Q: The target is a KTSC domain-containing protein from Rhodobacterales.

Target sequence: MAYHSENGQEFLGLRSRSNGCHQVIYDSALGQRILFDIKDPKANLRAIDEALREGVESRNVLAGLLKALNRRNIDFEYPS

Starting binder: GSAAARPFTPEEERIVRAAAERLGGRPGRQFYRTMRAMRAVAGPSERSRDWFLRELLDVLREFSPNAEEILREIL

In silico complex, binder last:
Amino acid sequence: MAYHSENGQEFLGLRSRSNGCHQVIYDSALGQRILFDIKDPKANLRAIDEALREGVESRNVLAGLLKALNRRNIDFEYPS
Amino acid sequence: GSAAARPFTPEEERIVRAAAERLGGRPGRQFYRTMRAMRAVAGPSERSRDWFLRELLDVLREFSPNAEEILREIL
């Protein structure tokens, strides 16, 4: 699943891994990519997709995404 | 890695951690992670104290209806 911000400069995506984990992708307007791991195998894909849609419509796409995930009690990890 | 991420200044770190502590528990952890992620992608012009406080308040409002009061008490 993939969504672009209104101006096309930011991107939110979702990859589902074969092990049942999910990975949320944020690409910034400056070309930086951040990956968030969602390791809860019970995480609802529909809920994650809803969070992506809310994030991409937000004034601050990354903050909107992370807030939407938190409101749905979807834990995310920000590894580096 | 996280050590290579754009670090908070000592003042910024204190403020973010204090806000996370006021939220407590899971909301506090998610708030801190959000602020860390946003700092990691911040451009050079997004590093002023005023920018930091605006972003922090904007994010904190999503975690608490009392965000402005919380920030005022921490500062």
């Amino acid at each position: 699943m993939a969504y672009h911000s209104e101006n096309g400069q930011e991107f939110l995506g979702l990859r589902s891994r074969s092990n049942g984990c999910h990975q949320v992708i944020y690409d910034s307007a400056l070309g930086q990519r951040i990956l968030f791991d969602i390791k809860d195998p019970k995480a609802n894909l529909r809920a994650i997709d809803e969070a992506l849609r809310e994030g991409v419509e937000s004034r601050n796409v990354l903050a909107g995404l992370l807030k939407a995930l938190n409101r749905r009690n979807i834990d995310f990890e920000y590894p580096s | 890695g996280s050590a290579a991420a754009r670090p908070f200044t000592p003042e910024e770190e204190r403020i973010v951690r204090a806000a996370a502590e006021r939220l407590g528990g899971r909301p506090g952890r998610q708030f801190y992670r959000t602020m860390r992620a946003m700092r990691a992608v911040a451009g050079p012009s997004e590093r002023s104290r005023d920018w930091f406080l605006r972003e922090l308040l904007d994010v904190l409002r999503e975690f608490s209806p009392n965000a402005e009061e919380i920030l005022r008490e921490i500062l």

A: All structures and changes in binding described here are computed, not measured.

Q: The first trial makes Arg36→Lys, Ala40→Met and Val41→Ile in the binder's second helix. What happens?

A: Predicted affinity falls. In the parent, Val41 rests against target Ile34 and Leu62, Ala40 grazes target Gln32, Ile34 and Tyr78, and Arg36 has no steady partner. The variant cannot be placed confidently. Larger side chains may crowd this patch, but no mutation is isolated.

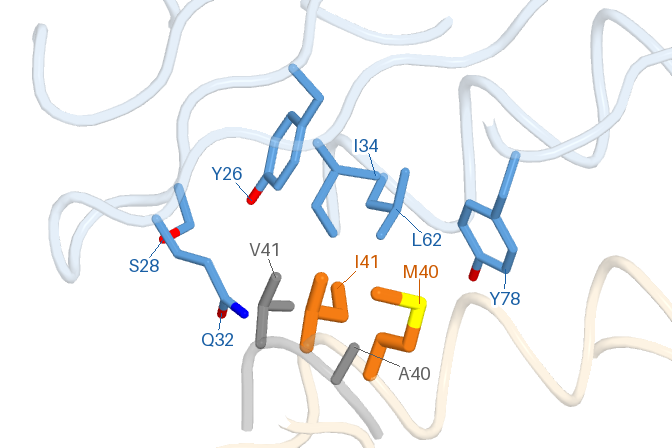
Val41→Ile and Ala40→Met near target Gln32, Ile34, Leu62 and Tyr78, with old side chains gray, new ones orange and target residues blue. Throughout, dashed lines are the polar contacts of just the one model drawn; the text follows the consensus of the predictions, so the two can differ.

Q: What about Met38→Phe alone, in the same helix?

A: It is predicted to be harmful. Met38 lies against target Ala63, whereas phenylalanine leaves no reliable complex. A rigid ring may not fit where the flexible chain does.

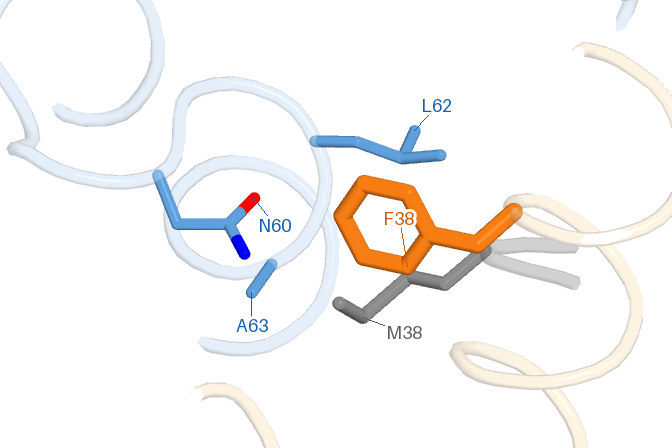
Met38→Phe beside target Leu62 and Ala63.

Q: And Arg26→Ser, Thr34→Leu and Ala40→Thr, also in that helix?

A: The set is a predicted loss, with no dependable binding arrangement. Serine cannot keep Arg26's salt bridge to target Asp75, leucine adds bulk where Thr34 meets target Leu66, and threonine enlarges the lightly touching Ala40. Any of these could matter.

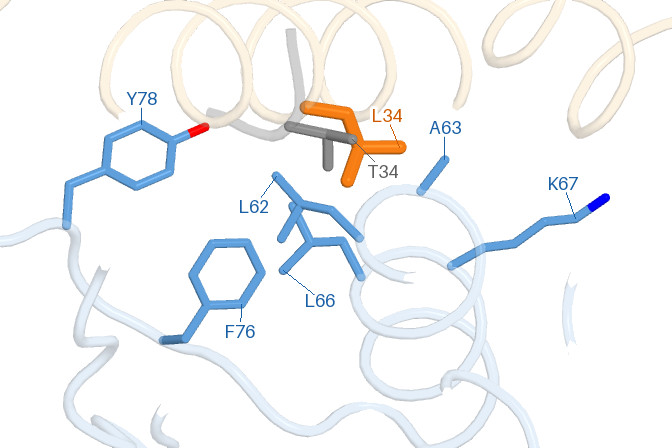
Thr34→Leu near target Ala63, Leu66 and Phe76.

Q: How do Ser2→Ala in the opening loop, Ala37→Asp in the second helix and Glu62→Arg in the third fare?

A: They are computed to be unfavorable, and the binder's position becomes uncertain. Ser2 only brushes the target. Aspartate puts charge where Ala37 meets the hydrophobic target Phe36, and arginine replaces Glu62's salt bridge to target Arg71 with possible repulsion.

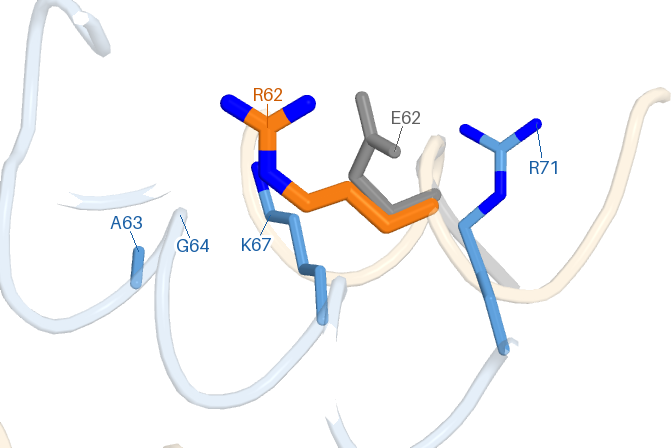
Glu62→Arg near target Lys67 and Arg71, with the variant laid onto the parent's pose.

Q: Next come Gly1→Glu at the tip, with Asp58→Glu and Phe63→Glu in the third helix.

A: This variant is inferior by the score and has no convincing placement. Gly1 hardly contacts the target, but Asp58 pairs with target Lys67 and Phe63 leans on target Asn70. Lengthening the acid or losing the ring could disturb those contacts.

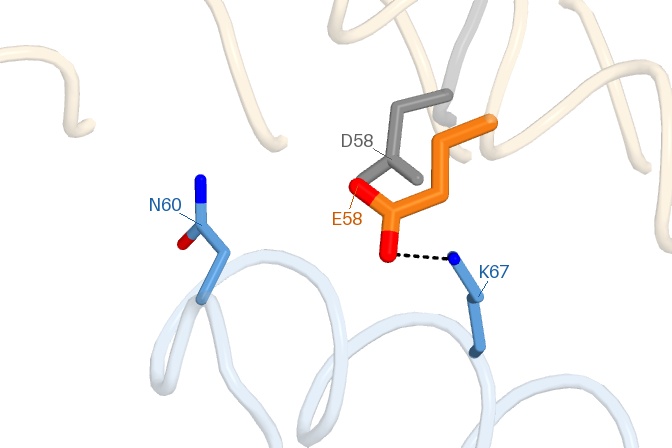
Asp58→Glu near target Asn60 and Lys67.

Q: What of Gln30→Asn and Met38→Leu in the second helix, with Ile74→Leu in the fourth?

A: Predicted affinity rises, and this becomes the parent. Gln30 only skims the target, while the shorter Asn30 hydrogen-bonds to target Asn70 and the Ile74 backbone and nestles against Phe76. Leu38 reaches target Leu62 as well as Ala63; binder position 74 stays out of contact. Binder Arg29 and Arg33 replace Arg26 in pairing with target Asp75. Both new interface side chains look useful, though the credit cannot be divided.

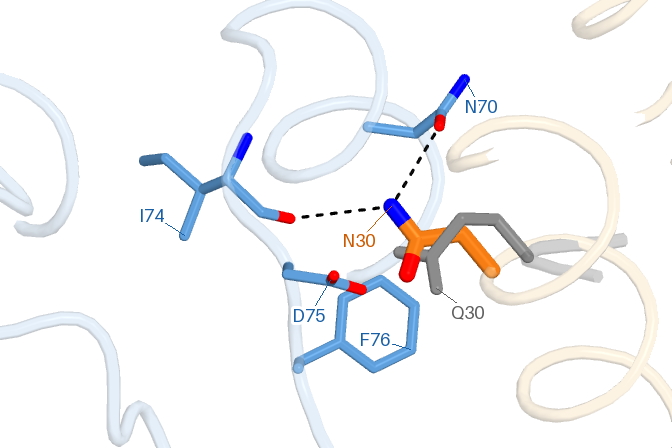
Gln30→Asn among target Asn70, Ile74, Asp75 and Phe76.

Q: What does Ala37→Ile do on this parent?

A: It brings a predicted loss. Ala37 touches target Phe36 and Tyr78; isoleucine trades Phe36 for Leu62, Leu66 and Phe76. However, binder Asn30 loses its backbone hydrogen bond, and binder Arg33 and Arg36 lose contact with target Glu77 and Tyr78, respectively. The added bulk seems to unsettle its neighbors.

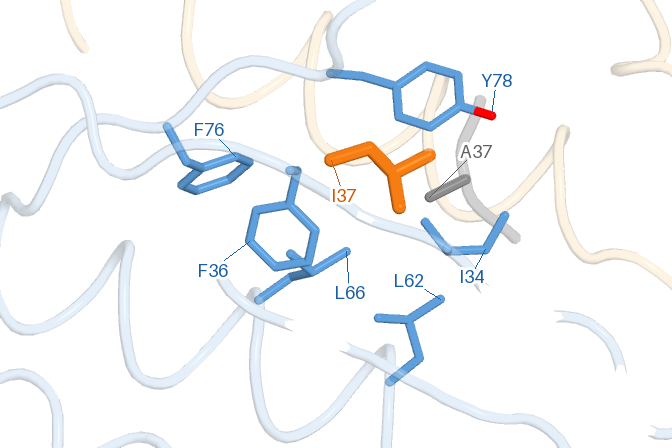
Ala37→Ile among target Phe36, Leu62, Leu66, Phe76 and Tyr78.

Q: And Asn30→Tyr?

A: Predicted affinity falls sharply, with no trustworthy complex. Tyrosine is probably too large to reproduce the small amide's hydrogen bonds to target Asn70 and the Ile74 backbone.

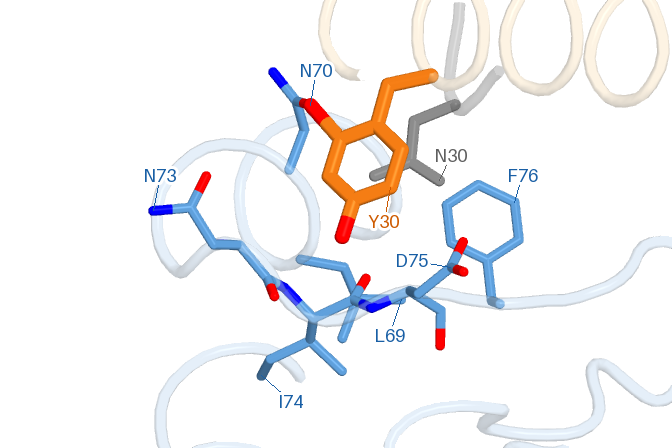
Asn30→Tyr near target Asn70, Ile74 and Phe76.

Q: How about Glu62→Ser in the third helix?

A: That is a large predicted gain, and it is carried forward. Serine gives up the salt bridge to target Arg71 but still touches Lys67. Binder Asn30 adds a hydrogen bond to the target Phe76 backbone, and binder Val41 contacts target Leu62. A smaller polar residue may let the binder seat better.

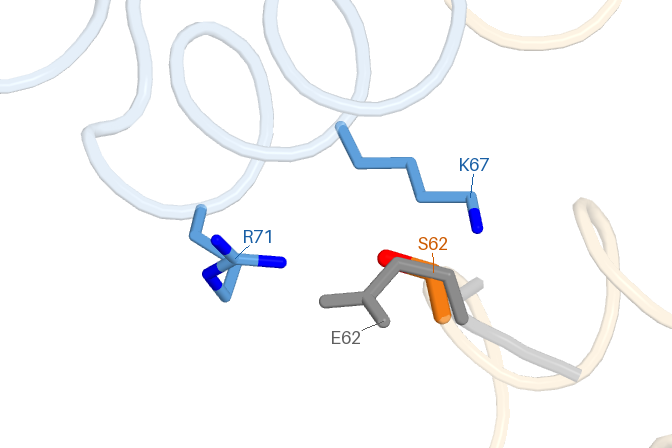
Glu62→Ser beside target Lys67 and Arg71.

Q: With Ser62 in the parent, what does Ala37→Ile do?

A: It is predicted to be very harmful. Isoleucine keeps target Phe36 and Tyr78 and adds Leu62, Leu66 and Phe76, but binder Asn30 loses its packing against target Asn70 and its bond to the Ile74 backbone. Again, hydrophobic contact apparently comes at that residue's expense.

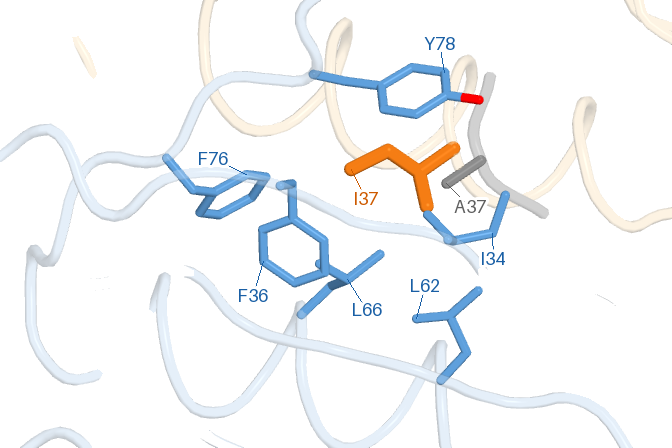
Ala37→Ile facing target Phe36, Leu62, Leu66, Phe76 and Tyr78.

Q: What follows from Arg33→Leu, Leu38→Phe and Val41→Met together?

A: A large predicted loss follows, and the binder has no clear placement. Leucine cannot make Arg33's salt bridge to target Asp75 or its hydrogen bond to the Phe76 backbone. The other mutations enlarge side chains already against target Leu62, and Phe38 is unfavorable on its own in the starting design.

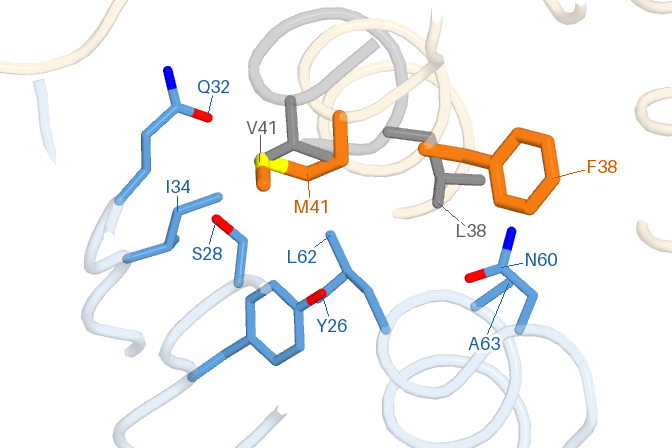
Val41→Met and Leu38→Phe near target Ile34, Leu62 and Ala63.

Q: And Val41→Ala alone?

A: It is computed to be strongly unfavorable. Valine's contacts with target Ile34 and Leu62 vanish and the binder shifts, with its Arg26 leaving target Asn73 and its Arg29 leaving Asp75. In this parent, valine seems to anchor one end of the helix.

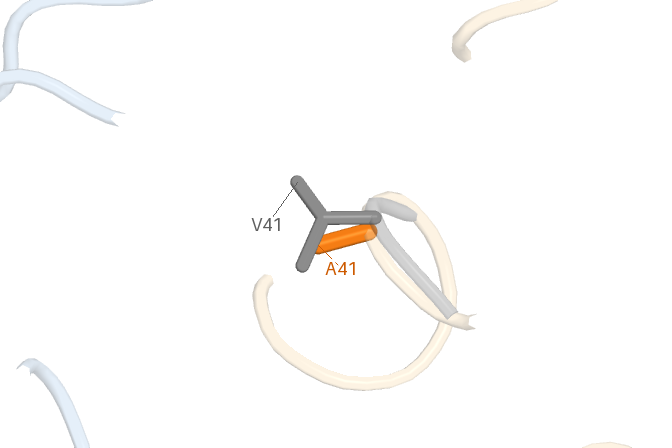
Val41→Ala with the old binder laid onto the new pose, and no target residue close enough to draw.

Q: What about Glu55→Asp, Val59→Ile and Ser62→Ala, all in the third helix?

A: The variant is far inferior by the score. Glu55 and Val59 have only glancing contacts, which their replacements lose, and Ala62 scarcely reaches target Lys67. The two contacts that arrive with Ser62, from binder Asn30 and Val41, also disappear. Serine may offer more than smallness, but the other mutations cloud that inference.

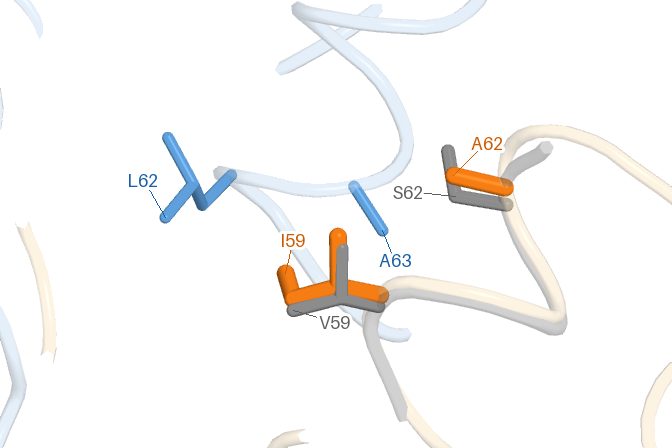
Ser62→Ala and Val59→Ile near target Leu62 and Ala63, with the old binder laid onto the new pose.

Q: Suppose Arg33→Glu, Ala37→Ile and Val41→Ala come together?

A: The combination is predicted to be helpful and becomes the parent. Ile37 extends alanine's contacts to target Leu62, Leu66 and Phe76, Ala41 retains target Ile34, and binder Asn30 keeps its hydrogen bonds. Glu33 drops arginine's bonds to target Asp75 and Phe76 but bonds to the Tyr78 backbone, despite the like charge of nearby Glu77. Binder Arg26 pairs with Asp75, and binder Arg36 also bonds to the Tyr78 backbone.

Ile37 and Ala41 are each unfavorable alone, so perhaps alanine makes room while isoleucine takes over the anchoring. Glu33's share is unknown.

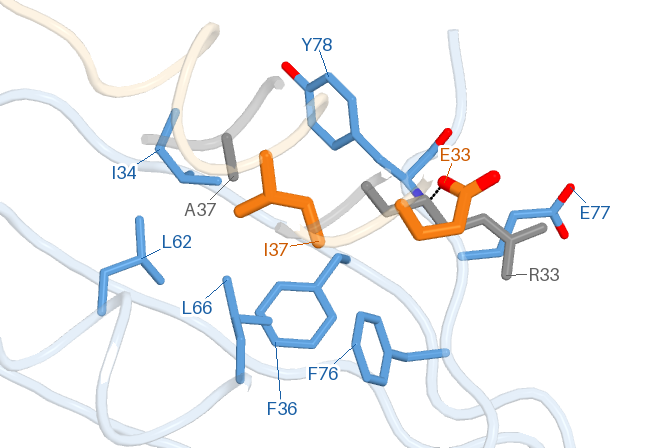
Ala37→Ile and Arg33→Glu near target Phe36, Leu66, Phe76, Glu77 and Tyr78.

Q: How do Pro27→Glu in the second helix and Asp58→Thr and Phe63→Lys in the third compare?

A: Predicted affinity drops steeply, and the binder sits differently. Thr58 loses the salt bridge to target Lys67, Lys63 only grazes target Asn70, and Glu27 loses proline's faint contact with that residue. Weakening two third-helix contacts at once may explain the movement.

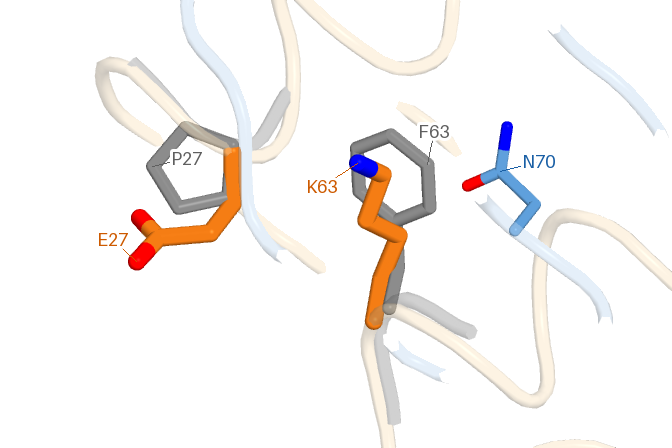
Phe63→Lys and Pro27→Glu near target Asn70, with the old binder laid onto the new pose.

Q: And Phe63→Ser by itself?

A: It gives a predicted loss. Serine hardly reaches target Asn70, and binder Asn30 loses its bond to the target Phe76 backbone. The ring probably helps brace this region.

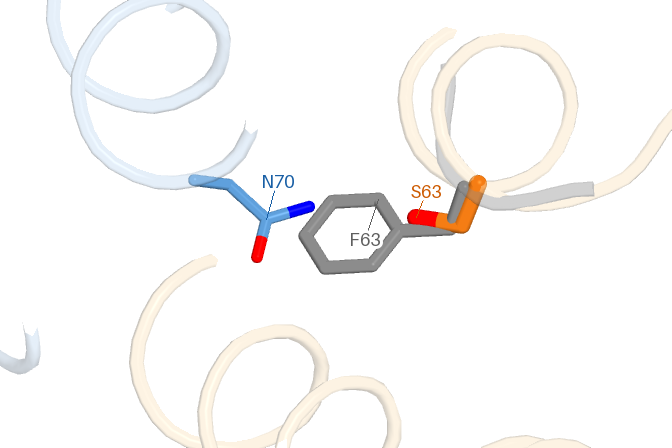
Phe63→Ser beside target Asn70.

Q: What does Leu57→Lys do in the third helix?

A: It is computed to be favorable and is kept. Neither side chain steadily touches the target, so the contacts do not explain the gain.

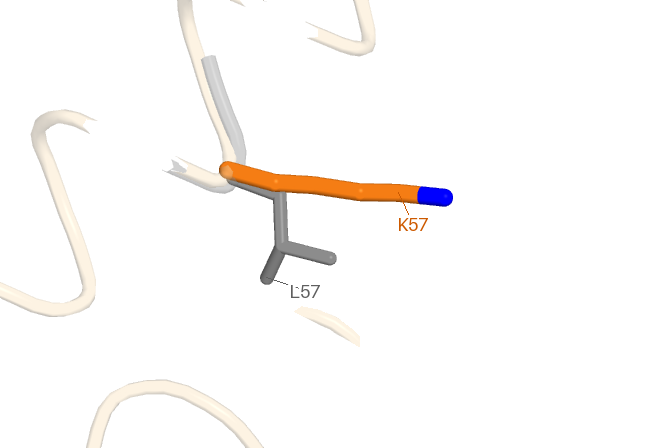
Leu57→Lys, with no target residue close enough to draw.

Q: Which design is best overall?

A: The one from that trial, far superior to the start by the score and with a confidently predicted interface. It carries Gln30→Asn, Arg33→Glu, Ala37→Ile, Met38→Leu, Val41→Ala, Leu57→Lys, Glu62→Ser and Ile74→Leu.

Final binder: GSAAARPFTPEEERIVRAAAERLGGRPGRNFYETMRILRAAAGPSERSRDWFLRELKDVLRSFSPNAEEILRELL

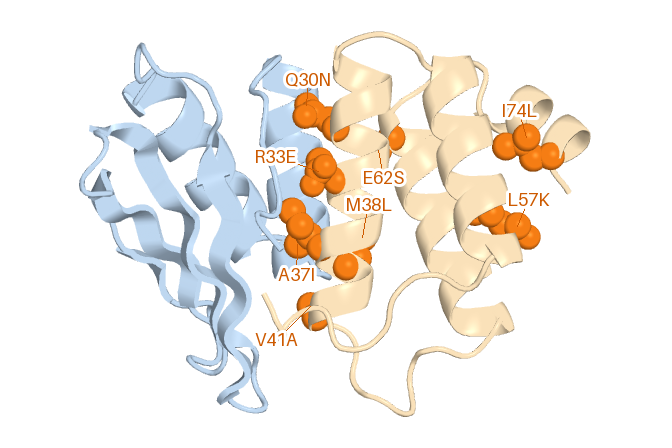
The final complex, with the target pale blue, the binder pale orange and side chains that differ from the start as orange spheres.

Q: What does this target want from a binder?

A: The predictions favor a second helix that fits the hydrophobic patch of target Phe36, Leu62, Leu66, Phe76 and Tyr78 without crowding it. Binder Ile37 and Leu38 cover that patch, beside Thr34 and small residues at 40 and 41. Ile37 is favored only in the company of Ala41 and Glu33; with Ala37, position 41 prefers valine to alanine.

Around the patch, the predictions favor a small amide at binder position 30 for target Asn70 and the nearby backbone, arginines at 26 and 29 for target Asp75, and hydrogen bonds from Glu33 and Arg36 to the target Tyr78 backbone. On the third helix, they favor Asp58 and Ser62 facing target Lys67, with Phe63's ring against target Asn70.

They argue against aromatic rings at binder positions 30 and 38, a small polar residue at 63, and any extra contact that costs Asn30 its hydrogen bonds. Even a salt bridge can be worth giving up, as at position 62.